Engineer: Which part of the target does the binder cover?

Analyst: The target is a putative transcriptional regulator from Paenibacillus, and the binder is an antibody Fv. It covers a patch of helices and loops. Most of the charge there is positive, from arginine and lysine, with a single acidic side chain among them. Beside these lie small and greasy residues and some polar loop positions.

Engineer: These are the sequences, numbered sequentially along each chain.
Target: MELTVRIRLKDILQERNMSQHQLAKLTDLRPSTISDLCKPTISRVYLSTIAVICGALNISVNDLIVMEPPIPS
Starting design, heavy and light chains: VH: QVQLVQSGAEVKKPGSSVKVSCKASGYTISKRYLHWVRQAPGQGLEWIGWIDAGEDATEYNEKFKGKATITADESTNTAYMELSSLRSEDTAVYYCARTYPFILFAYWGQGTLVTVSS VL: DIQMTQSPSTLSASVGDRVTITCRSSQSFSARNSKLLLEWYQQKPGKAPKLLIYKASILQSGVPARFSGSGSGTEFTLTISSLQPDDFATYYCFQIGDSDDTFGQGTKVEVK

The predicted pose of the binder on its target:
Amino acid sequence: MELTVRIRLKDILQERNMSQHQLAKLTDLRPSTISDLCKPTISRVYLSTIAVICGALNISVNDLIVMEPPIPS
Amino acid sequence: QVQLVQSGAEVKKPGSSVKVSCKASGYTISKRYLHWVRQAPGQGLEWIGWIDAGEDATEYNEKFKGKATITADESTNTAYMELSSLRSEDTAVYYCARTYPFILFAYWGQGTLVTVSS
Amino acid sequence: DIQMTQSPSTLSASVGDRVTITCRSSQSFSARNSKLLLEWYQQKPGKAPKLLIYKASILQSGVPARFSGSGSGTEFTLTISSLQPDDFATYYCFQIGDSDDTFGQGTKVEVK
Repeated sequence: MELTVRIRLKDILQERNMSQHQLAKLTDLRPSTISDLCKPTISRVYLSTIAVICGALNISVNDLIVMEPPIPS
Repeated sequence: QVQLVQSGAEVKKPGSSVKVSCKASGYTISKRYLHWVRQAPGQGLEWIGWIDAGEDATEYNEKFKGKATITADESTNTAYMELSSLRSEDTAVYYCARTYPFILFAYWGQGTLVTVSS
Repeated sequence: DIQMTQSPSTLSASVGDRVTITCRSSQSFSARNSKLLLEWYQQKPGKAPKLLIYKASILQSGVPARFSGSGSGTEFTLTISSLQPDDFATYYCFQIGDSDDTFGQGTKVEVK
């Protein structure tokens, strides 16, 4: 079983009915940065990008970035 | 420090055009959204549009489509807004404003008065 | 398109009064999203606007604690708990949209 890390940004935006364009404006990030983070092929993200997205959405890092399969607590 | 310094006041005749500049310092203009907002004498604030100079993308309030054109010159770190076919109701103070995370209008230029009169 | 309606349009008050300004959106977002997208600005004559509150309730650095914001969905309030001489100004709400971002029409707070 391979452990992977997934960015849940696309799921979160769908759950909240928030557009990528609204998030880009709220975070002051480029629309392309937001769209790339929503792709399943994303492999790199700056820590500062994580911080600003989490701050904008009032979520924790653990809400945004998850292990697959989940690590037992 | 982030600063936005706008060009000086303009007096224009109806039917002409005007181009207002907004020179940025303390950051690179291609890295942040920059907005234009106007305020007619004794009136409220109206959002005109924004530019992402890094992706060469703009968005306009529907009211200002065909009236305003927003551009940027990365080599001079300056944004521009051009107003065409000026009418007396275009008399206003025009502001540029830069975003900051969570805040659309965190930094403001000093404003540029454009007066349209015969 | 989103329309933001402020009430009252003009408010006469004395130093020490509690002042409440309401901003109402023509469109509803989820309560969670609506708070994230709402800002309050103060403007004095001849000056550029100044940010007071973002995310509906978070005070910008340097803004006095007498200012507070609340609300969600379609209705938001700005409150000044004890009006000071420096607070006579015009106040605007602003909502971040998709391409229909807009200000309220403004509320002028003036000396009674």
What do the comparisons rest on?

Analyst: On computation alone: the structures and the binding effects are model predictions, and nothing has been measured in a laboratory.

Engineer: The starting design is the first template. Does heavy R32D, in CDR-H1, improve binding, or is it a liability?

Analyst: It's a liability, and a large one by prediction. Arg32 of the heavy chain forms a salt bridge with the target's Asp28. With aspartate there, the model finds no reliable placement for the side chain. The likely reason is charge: an attractive pair becomes two acids facing each other. The template stays as it is.

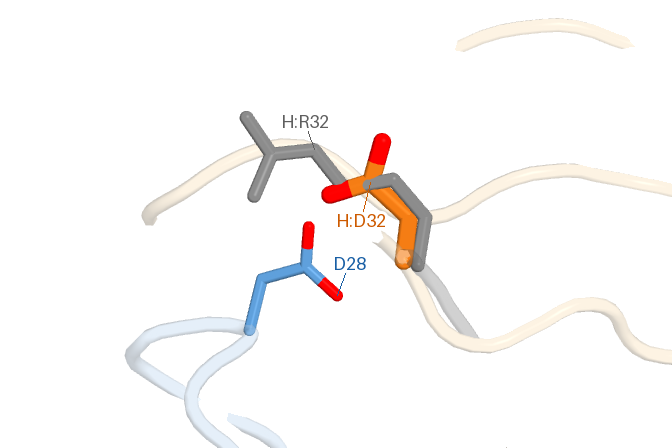
Close-up of heavy R32D near target Asp28, with the old side chain in gray, the new one in orange and the target's residues in blue. These views use one predicted model apiece and draw its polar contacts as dashes; the text follows the consensus of the predictions, so the two can differ.

Engineer: Next is a triple variant: heavy K31D in CDR-H1, heavy F102Y in CDR-H3 and light R32E in CDR-L1. Is it likely to hurt the interaction with the target?

Analyst: No, the interaction is predicted to stay about the same. Heavy residue 31 only grazes the target's Arg30, as lysine or as aspartate. Heavy Tyr102 keeps Phe102's backbone pairing with Leu26 and its packing on Val52, Gly55 and Ala56, and adds a hydrogen bond to the backbone of Val52. Light Arg32 sits close to the target's Arg16, an awkward match of like charges, while Glu32 forms a salt bridge with it. That looks better on paper, yet no gain is predicted for the set, and the contacts don't say why. None of the three mutations is carried forward.

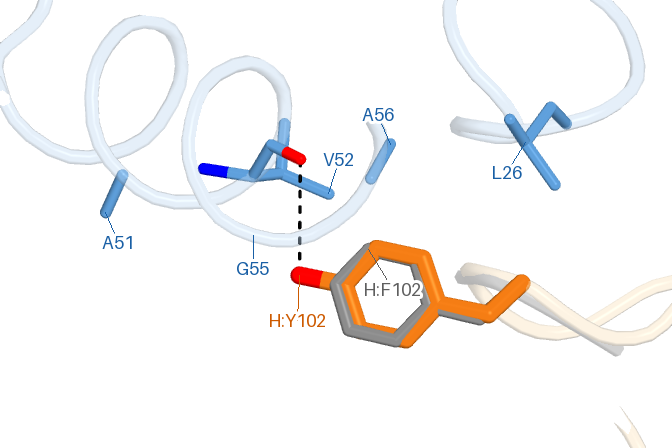
Close-up of heavy F102Y with target residues Leu26, Ala51, Val52, Gly55 and Ala56.

Engineer: How does the heavy Y33F variant, a single mutation in CDR-H1, stack up against the template?

Analyst: Roughly level, by prediction. Tyr33 packs on Lys25, Asp28, Leu29 and Pro31 of the target, and its side chain hydrogen-bonds to the backbone of Leu29. Phe33 loses that bond and keeps packing only on Asp28 and Leu29. Since the cost appears negligible, the hydroxyl is probably dispensable here. The template still keeps Tyr33.

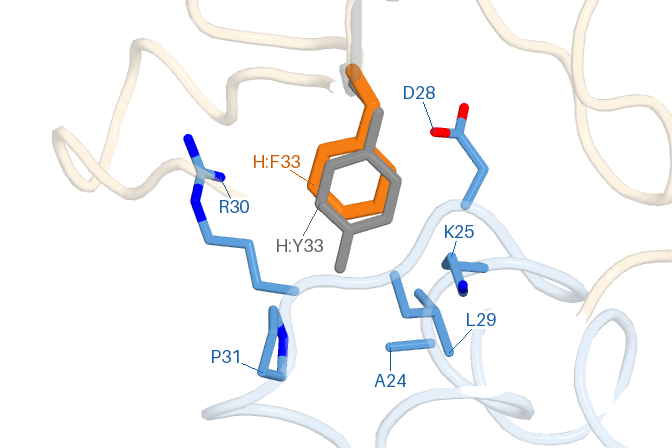
Close-up of heavy Y33F with target residues Ala24, Lys25, Asp28, Leu29, Arg30 and Pro31.

Engineer: Is it true that heavy T99A, in CDR-H3, would leave binding to the target unaffected?

Analyst: No, binding is predicted to rise. Thr99 hydrogen-bonds to the target's Asp28, and Ala99 gives that up for a slight touch. Meanwhile heavy Arg32, already paired with Asp28, now packs on it as well. A lost hydrogen bond doesn't explain a gain, but the smaller side chain may leave more room for its neighbor around Asp28. Ala99 joins the template.

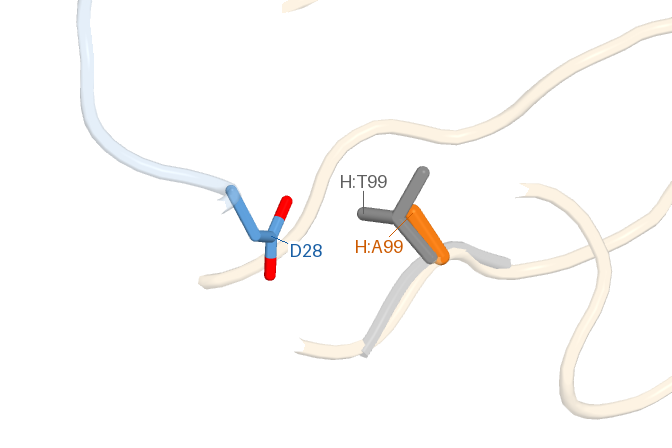
Close-up of heavy T99A near target Asp28.

Engineer: What happens to binding if we go with light N33T, in CDR-L1?

Analyst: It improves, according to the predictions. Asn33 hydrogen-bonds to the backbone of the target's Arg16 and packs on Arg16 and Met18. Thr33 is modelled packing on Met18 alone. The contacts therefore don't account for the gain, and the result is best taken as a preference without a clear cause. Thr33 goes into the template beside heavy Ala99.

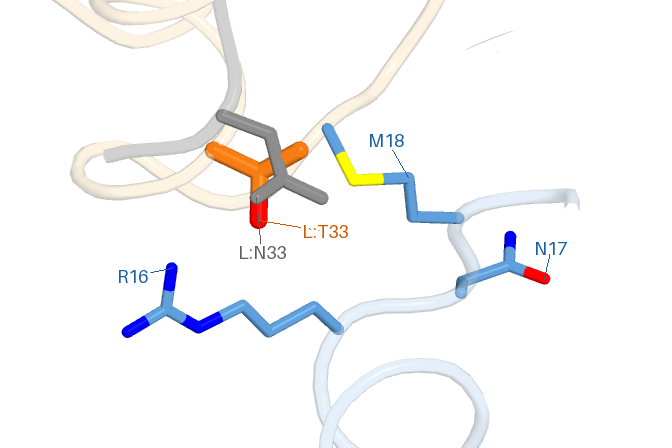
Close-up of light N33T with target residues Arg16, Asn17 and Met18.

Engineer: Will heavy L104Q, in CDR-H3, let the binder engage the target more strongly?

Analyst: No, far less strongly, by prediction. Leu104 packs on the target's Lys25. Gln104 trades that for a hydrogen bond to Lys25's backbone. Elsewhere, light Thr33 gains a hydrogen bond to the backbone of Arg16 and light Ile96 packs on Leu26, but light Leu36 loses its packing on Asn58 and light Asp98 its hydrogen bond to His21. The position probably needs a greasy side chain against the carbon chain of the lysine, which a polar amide replaces poorly. Leu104 stays.

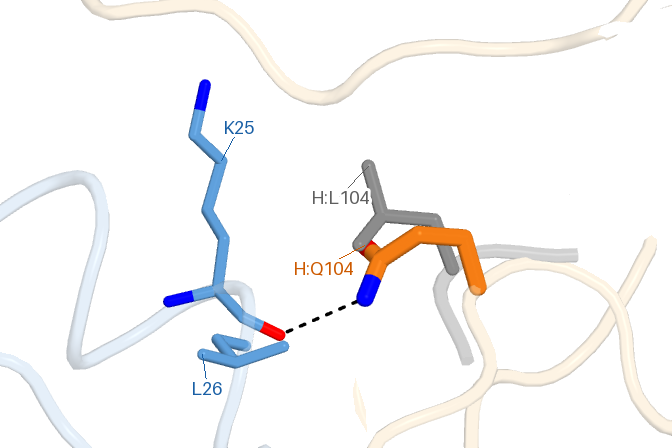
Close-up of heavy L104Q with target residues Lys25 and Leu26.

Engineer: Now three together: heavy D52Y in CDR-H2, heavy F102Y again, and light F29Y in CDR-L1. Does the set improve binding, or is it a liability?

Analyst: It improves predicted binding. Heavy Asp52 has a salt bridge with the target's Arg30; Tyr52 gives it up and packs on Arg30 and Pro31 instead. Heavy Tyr102 keeps the backbone pairing with Leu26 and again adds a hydrogen bond to the backbone of Val52. Light Phe29 hardly meets the target, whereas Tyr29 hydrogen-bonds to Gln22. Heavy Glu55 also gains contact with Ser32, though light Asp98 loses its hydrogen bond to His21. An aromatic ring lying against arginine and proline is a plausible source of the gain, but no variant separates the three. All of them enter the template.

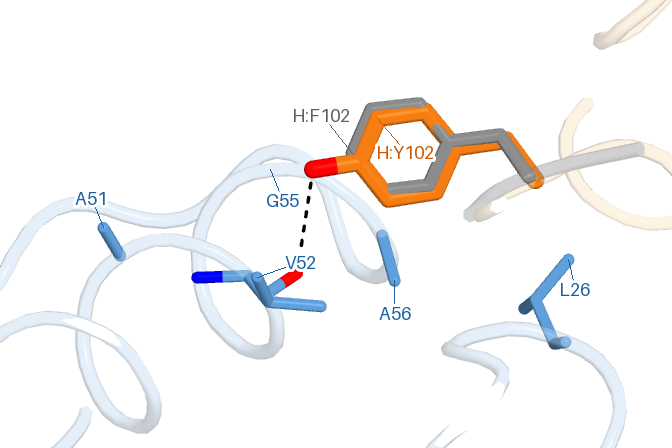
Close-up of heavy F102Y with target residues Leu26, Ala51, Val52, Gly55 and Ala56.

Engineer: Is light K55A, in CDR-L2, likely to hurt the interaction with the target?

Analyst: Yes, severely, by prediction. Lys55 hydrogen-bonds to the backbone of the target's Gly55 and to Asn58, and packs on Ala56. Ala55 holds no lasting contact with the target. The inference is simple: alanine is too short and has no polar group to replace those bonds. Lys55 stays.

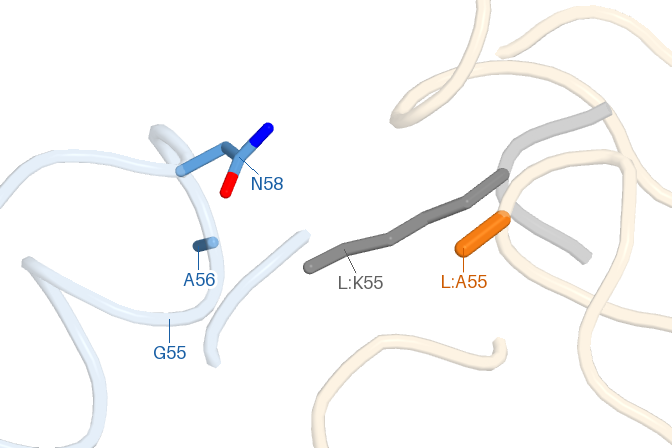
Close-up of light K55A with target residues Gly55, Ala56 and Asn58.

Engineer: How does a variant with heavy A57M in CDR-H2, plus heavy Y100R and heavy L104Y in CDR-H3, stack up against the template?

Analyst: Behind it, in the predictions. Met57 packs on the target's Pro31, which Ala57 only brushes. Arg100 keeps a faint touch on Asp28 but loses Tyr100's faint touch on Leu26. Tyr104 still packs on Lys25 and adds a hydrogen bond to it. On contacts alone this looks like a gain, so they don't explain the loss, and the blame can't be assigned to one mutation. The template is unchanged.

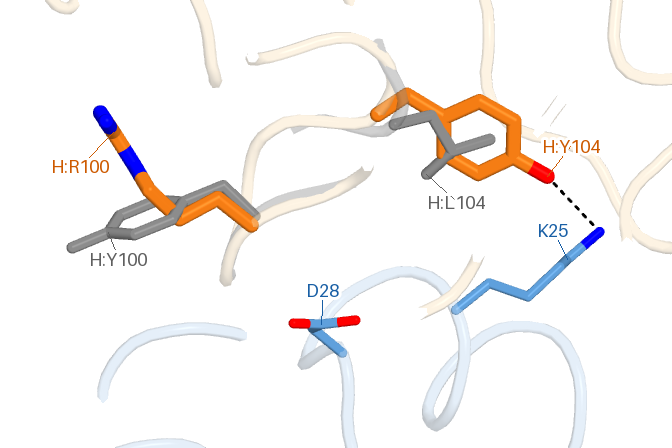
Close-up of heavy L104Y and heavy Y100R with target residues Lys25 and Asp28.

Engineer: Is it true that heavy R32H in CDR-H1, E55D in CDR-H2 and Y100T in CDR-H3, taken together, would leave binding unaffected?

Analyst: No, binding is predicted to rise. Arg32's salt bridge with the target's Asp28 gives way to a hydrogen bond and packing from His32. Asp55 keeps Glu55's salt bridge with Arg30 and its hydrogen bonds to Ser32, and packs on Pro31 where Glu55 packs on Ser32. Thr100, like Tyr100, merely grazes Leu26 and Asp28. The backbone of heavy Gly54 also gains a hydrogen bond to Arg30. The shorter acid evidently still suits the positive arginine, but the gain belongs to the set. All three mutations are carried forward.

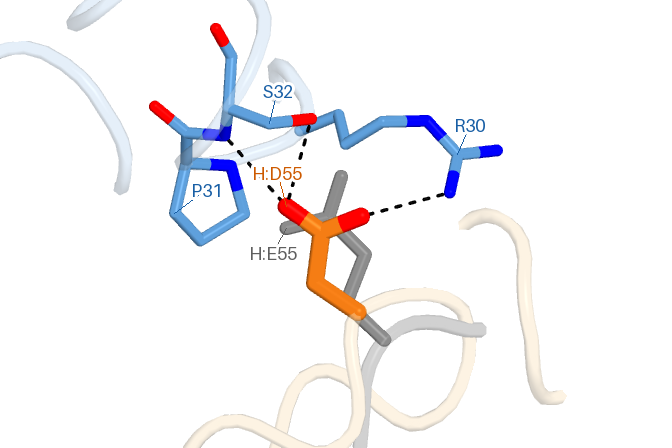
Close-up of heavy E55D with target residues Arg30, Pro31 and Ser32.

Engineer: What happens to binding if we go with heavy P101S and heavy Y102R, neighbors in CDR-H3?

Analyst: Binding gets weaker, by prediction. Pro101 packs on the target's Asp28, while Ser101 makes only passing contact with Leu26, Thr27 and Asp28. Tyr102 pairs backbone to backbone with Leu26 and packs on Gly55 and Ala56; Arg102 keeps no more than a light touch on Leu26. A charged side chain is probably a poor substitute for an aromatic one against those small residues, though the two changes aren't separated. Both original residues stay.

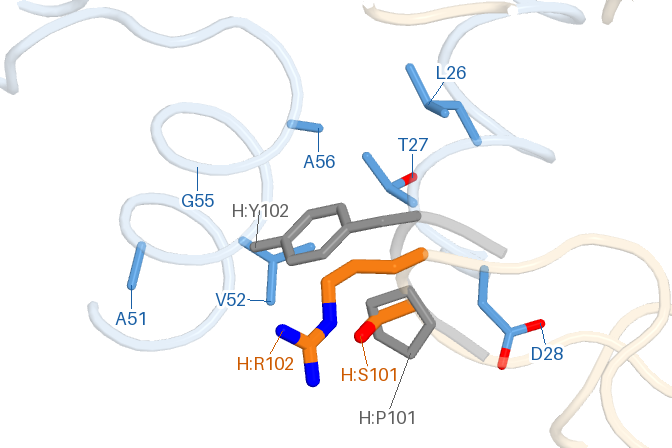
Close-up of heavy Y102R and heavy P101S with target residues Leu26, Thr27, Asp28, Ala51, Val52, Gly55 and Ala56.

Engineer: Will heavy A99H in CDR-H3, with light L36Y in CDR-L1 and light I96V in CDR-L3, let the binder engage the target more strongly?

Analyst: No, far less strongly, as modelled. His99 packs on the target's Lys25 and Asp28 and hydrogen-bonds to Lys25's backbone. Light Tyr36 gains a hydrogen bond to Asn58 but drops Leu36's packing on Leu57. Light Val96 keeps Ile96's contacts with Gln22 and Lys25. The losses lie around them: heavy Leu104 comes off Lys25, heavy Glu59 loses its hydrogen bond to His21, and light Lys55 no longer packs on Ala56. The bulk of histidine may crowd Leu104, but the variant can't isolate that. The template holds.

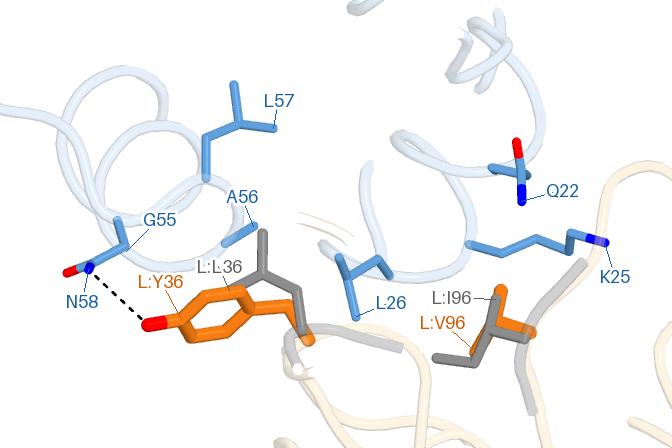
Close-up of light L36Y and light I96V with target residues Gln22, Lys25, Leu26, Gly55, Ala56, Leu57 and Asn58.

Engineer: Does the combination of heavy Y52F in CDR-H2, light R32E in CDR-L1 and light I58N in CDR-L2 improve binding, or is it a liability?

Analyst: Neither; it's predicted to be neutral. Heavy Phe52 packs on the target's Arg30 and Pro31 as Tyr52 does, and reaches Leu29 too. Light Glu32 gains a salt bridge with Arg16 but gives up Arg32's hydrogen bond to the backbone of Asn58. Light residue 58 has no stable contact with the target in either form. The ring at heavy 52 seems to matter more than its hydroxyl, with the caution that the three changes came together. None is adopted.

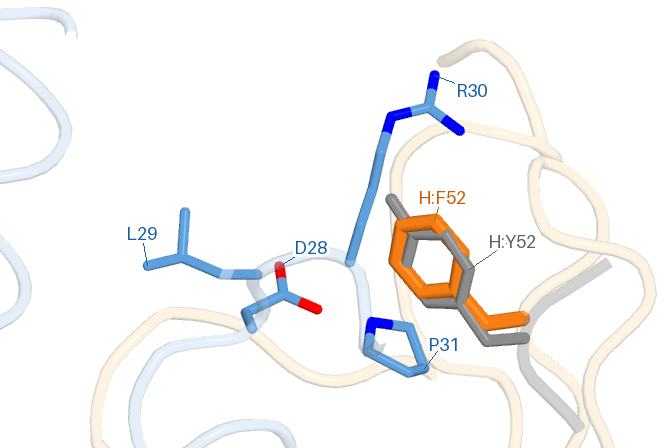
Close-up of heavy Y52F with target residues Asp28, Leu29, Arg30 and Pro31.

Engineer: Is a variant with heavy Y33R in CDR-H1, heavy Y52R in CDR-H2 and light L37Y in CDR-L1 likely to hurt the interaction?

Analyst: Yes, it likely hurts it badly. Heavy Tyr33 packs on the target's Ala24, Lys25, Asp28, Leu29 and Pro31; Arg33 packs on Lys25 alone. Heavy Arg52 forms a salt bridge with Asp28 but sits near Arg30, and the packing on Pro31 is gone. Light Tyr37 improves its contact with Met18 and Gln22. The probable problem is positive charge brought to a largely positive patch, although the mutations aren't tested apart. The template keeps its residues.

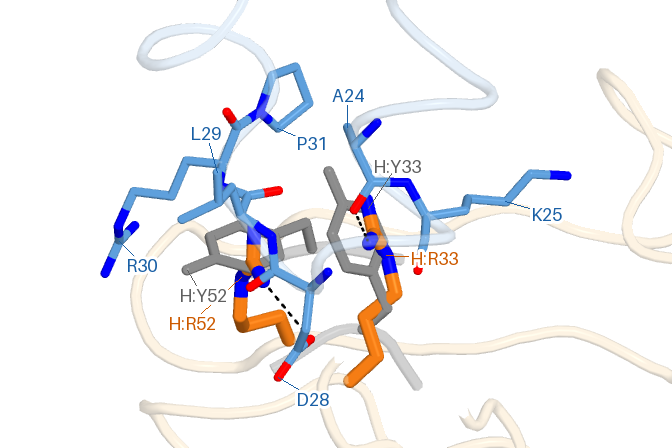
Close-up of heavy Y33R and heavy Y52R with target residues Ala24, Lys25, Asp28, Leu29, Arg30 and Pro31.

Engineer: How does heavy Y33F, now paired with light D98Q in CDR-L3, stack up against the template?

Analyst: Ahead of it, by prediction. Phe33 loses the hydrogen bond to Leu29's backbone but still packs on the target's Ala24, Lys25, Asp28 and Pro31. Light Asp98 hydrogen-bonds to Ser19; Gln98 hydrogen-bonds to Asn17, side chain and backbone, and packs on Ser19. Y33F alone looked neutral on an earlier template, so the neutral amide of Gln98 may be what helps among these polar loop residues, but D98Q isn't tested alone. Both mutations join the template.

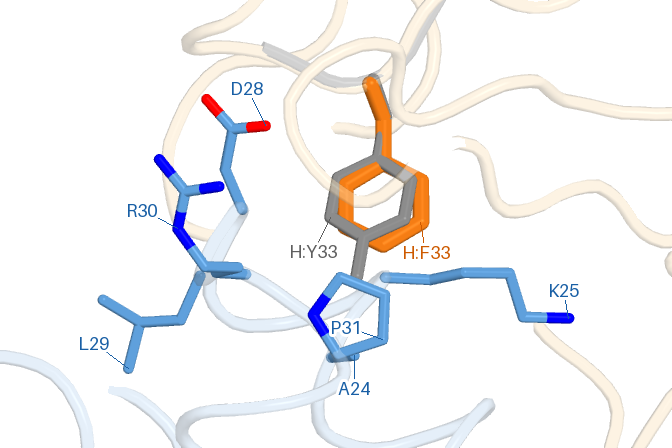
Close-up of heavy Y33F with target residues Ala24, Lys25, Asp28, Leu29, Arg30 and Pro31.

Engineer: Is it true that heavy A99R, in CDR-H3, would leave binding unaffected?

Analyst: No, binding is predicted to drop sharply. Ala99 packs on the target's Asp28. Arg99 instead hydrogen-bonds to Lys25's backbone, and three neighbors in the heavy chain lose packing: Trp50 on Pro31, Glu59 on His21 and Leu104 on Lys25. Size is the likely culprit, since a long side chain replaces a very small one. Ala99 stays.

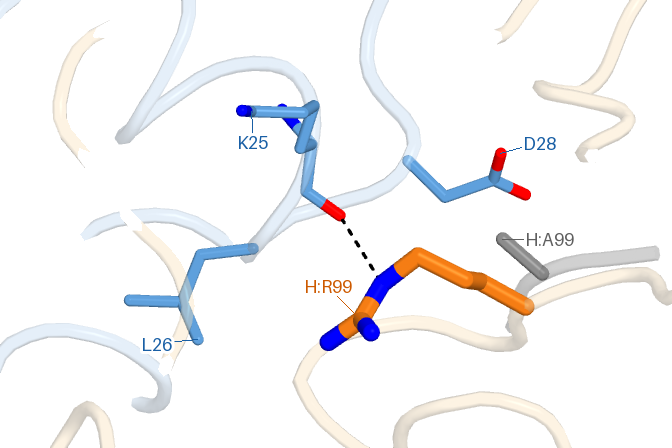
Close-up of heavy A99R with target residues Lys25, Leu26 and Asp28.

Engineer: What happens to binding if we go with heavy F33K in CDR-H1, heavy L104D in CDR-H3 and light L36W in CDR-L1?

Analyst: It gets much weaker, by prediction. The model can't place any of the three new side chains dependably. What they replace is clear: Phe33 packs on the target's Ala24, Lys25, Asp28 and Pro31, Leu104 on Lys25, and light Leu36 on Leu57 and Asn58. Putting charge at two greasy contact points is the likeliest fault, with the individual shares unknown. The template is unchanged.

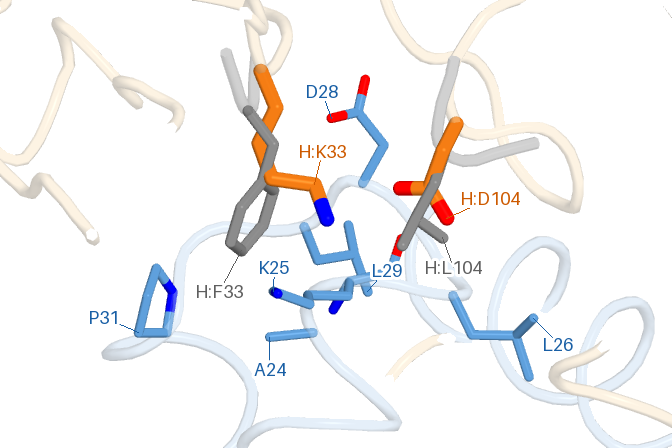
Close-up of heavy F33K and heavy L104D with target residues Ala24, Lys25, Leu26, Asp28, Leu29 and Pro31.

Engineer: Will heavy F33R in CDR-H1, heavy I103V in CDR-H3 and light L36V in CDR-L1 let the binder engage the target more strongly?

Analyst: No, much less strongly, as predicted. Arg33 does gain a salt bridge with the target's Asp28 and hydrogen bonds to the backbones of Ala24 and Leu29, but loses Phe33's packing on Pro31. Heavy Val103 grazes Leu26 just as Ile103 does. Light Val36 packs on Leu26 rather than on Leu57 and Asn58. Heavy Trp50, heavy Pro101 and light Lys55 each lose packing too. A positive charge beside Lys25 probably costs more than the new bonds repay, though the set doesn't prove it.

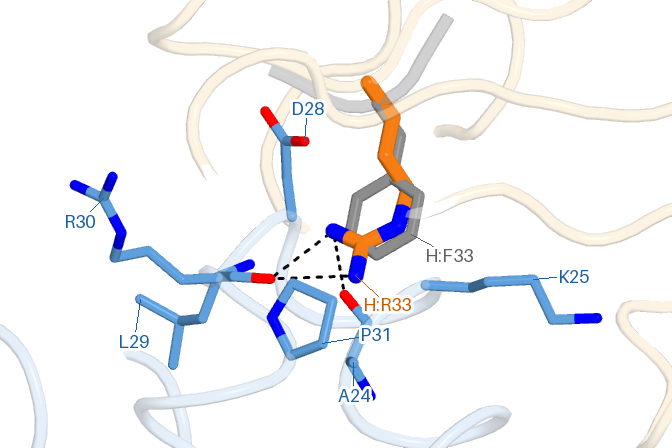
Close-up of heavy F33R with target residues Ala24, Lys25, Asp28, Leu29, Arg30 and Pro31.

Engineer: Which design is best overall, then?

Analyst: The template that took in heavy Y33F and light D98Q. It is predicted to bind far better than the starting design. Its heavy chain carries R32H, Y33F, D52Y, E55D, T99A, Y100T and F102Y; its light chain carries F29Y, N33T and D98Q.
Best design, heavy and light chains: VH: QVQLVQSGAEVKKPGSSVKVSCKASGYTISKHFLHWVRQAPGQGLEWIGWIYAGDDATEYNEKFKGKATITADESTNTAYMELSSLRSEDTAVYYCARATPYILFAYWGQGTLVTVSS VL: DIQMTQSPSTLSASVGDRVTITCRSSQSYSARTSKLLLEWYQQKPGKAPKLLIYKASILQSGVPARFSGSGSGTEFTLTISSLQPDDFATYYCFQIGQSDDTFGQGTKVEVK

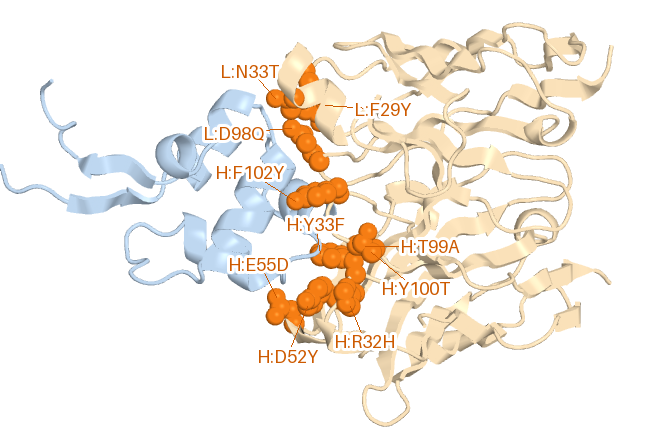
The whole final complex, with the target in pale blue, the binder in pale orange, and side chains that differ from the start as orange spheres.

Engineer: What does this target want from a binder?

Analyst: The predictions favor aromatic side chains at heavy 33 and 52, against Lys25, Arg30 and Pro31. Phenylalanine or tyrosine serves at either, while every variant with arginine or lysine there falls well behind. Heavy 104 should stay leucine on Lys25: glutamine alone is costly, and tyrosine and aspartate appear only in losing sets. Heavy 99 should stay small, because arginine alone, and histidine in company, do badly beside Asp28.

Heavy 32 should complement Asp28, with arginine or histidine and never an acid, while an acid at heavy 55 suits Arg30. An aromatic at heavy 102 fits against Gly55 and Ala56. In the light chain, Lys55 looks essential for its reach to Gly55 and Asn58. Thr33 is favored for reasons the contacts don't show, and Gln98 is promising but untested alone. Leu36 is best left alone, since each set that changes it loses, though none isolates it. Light 32 seems tolerant: arginine and glutamate come out level in mixed sets. Above all, avoid adding positive charge near Lys25 and Arg30, and don't judge a mutation by its new hydrogen bonds alone, because several variants here gain them and are still predicted to bind worse.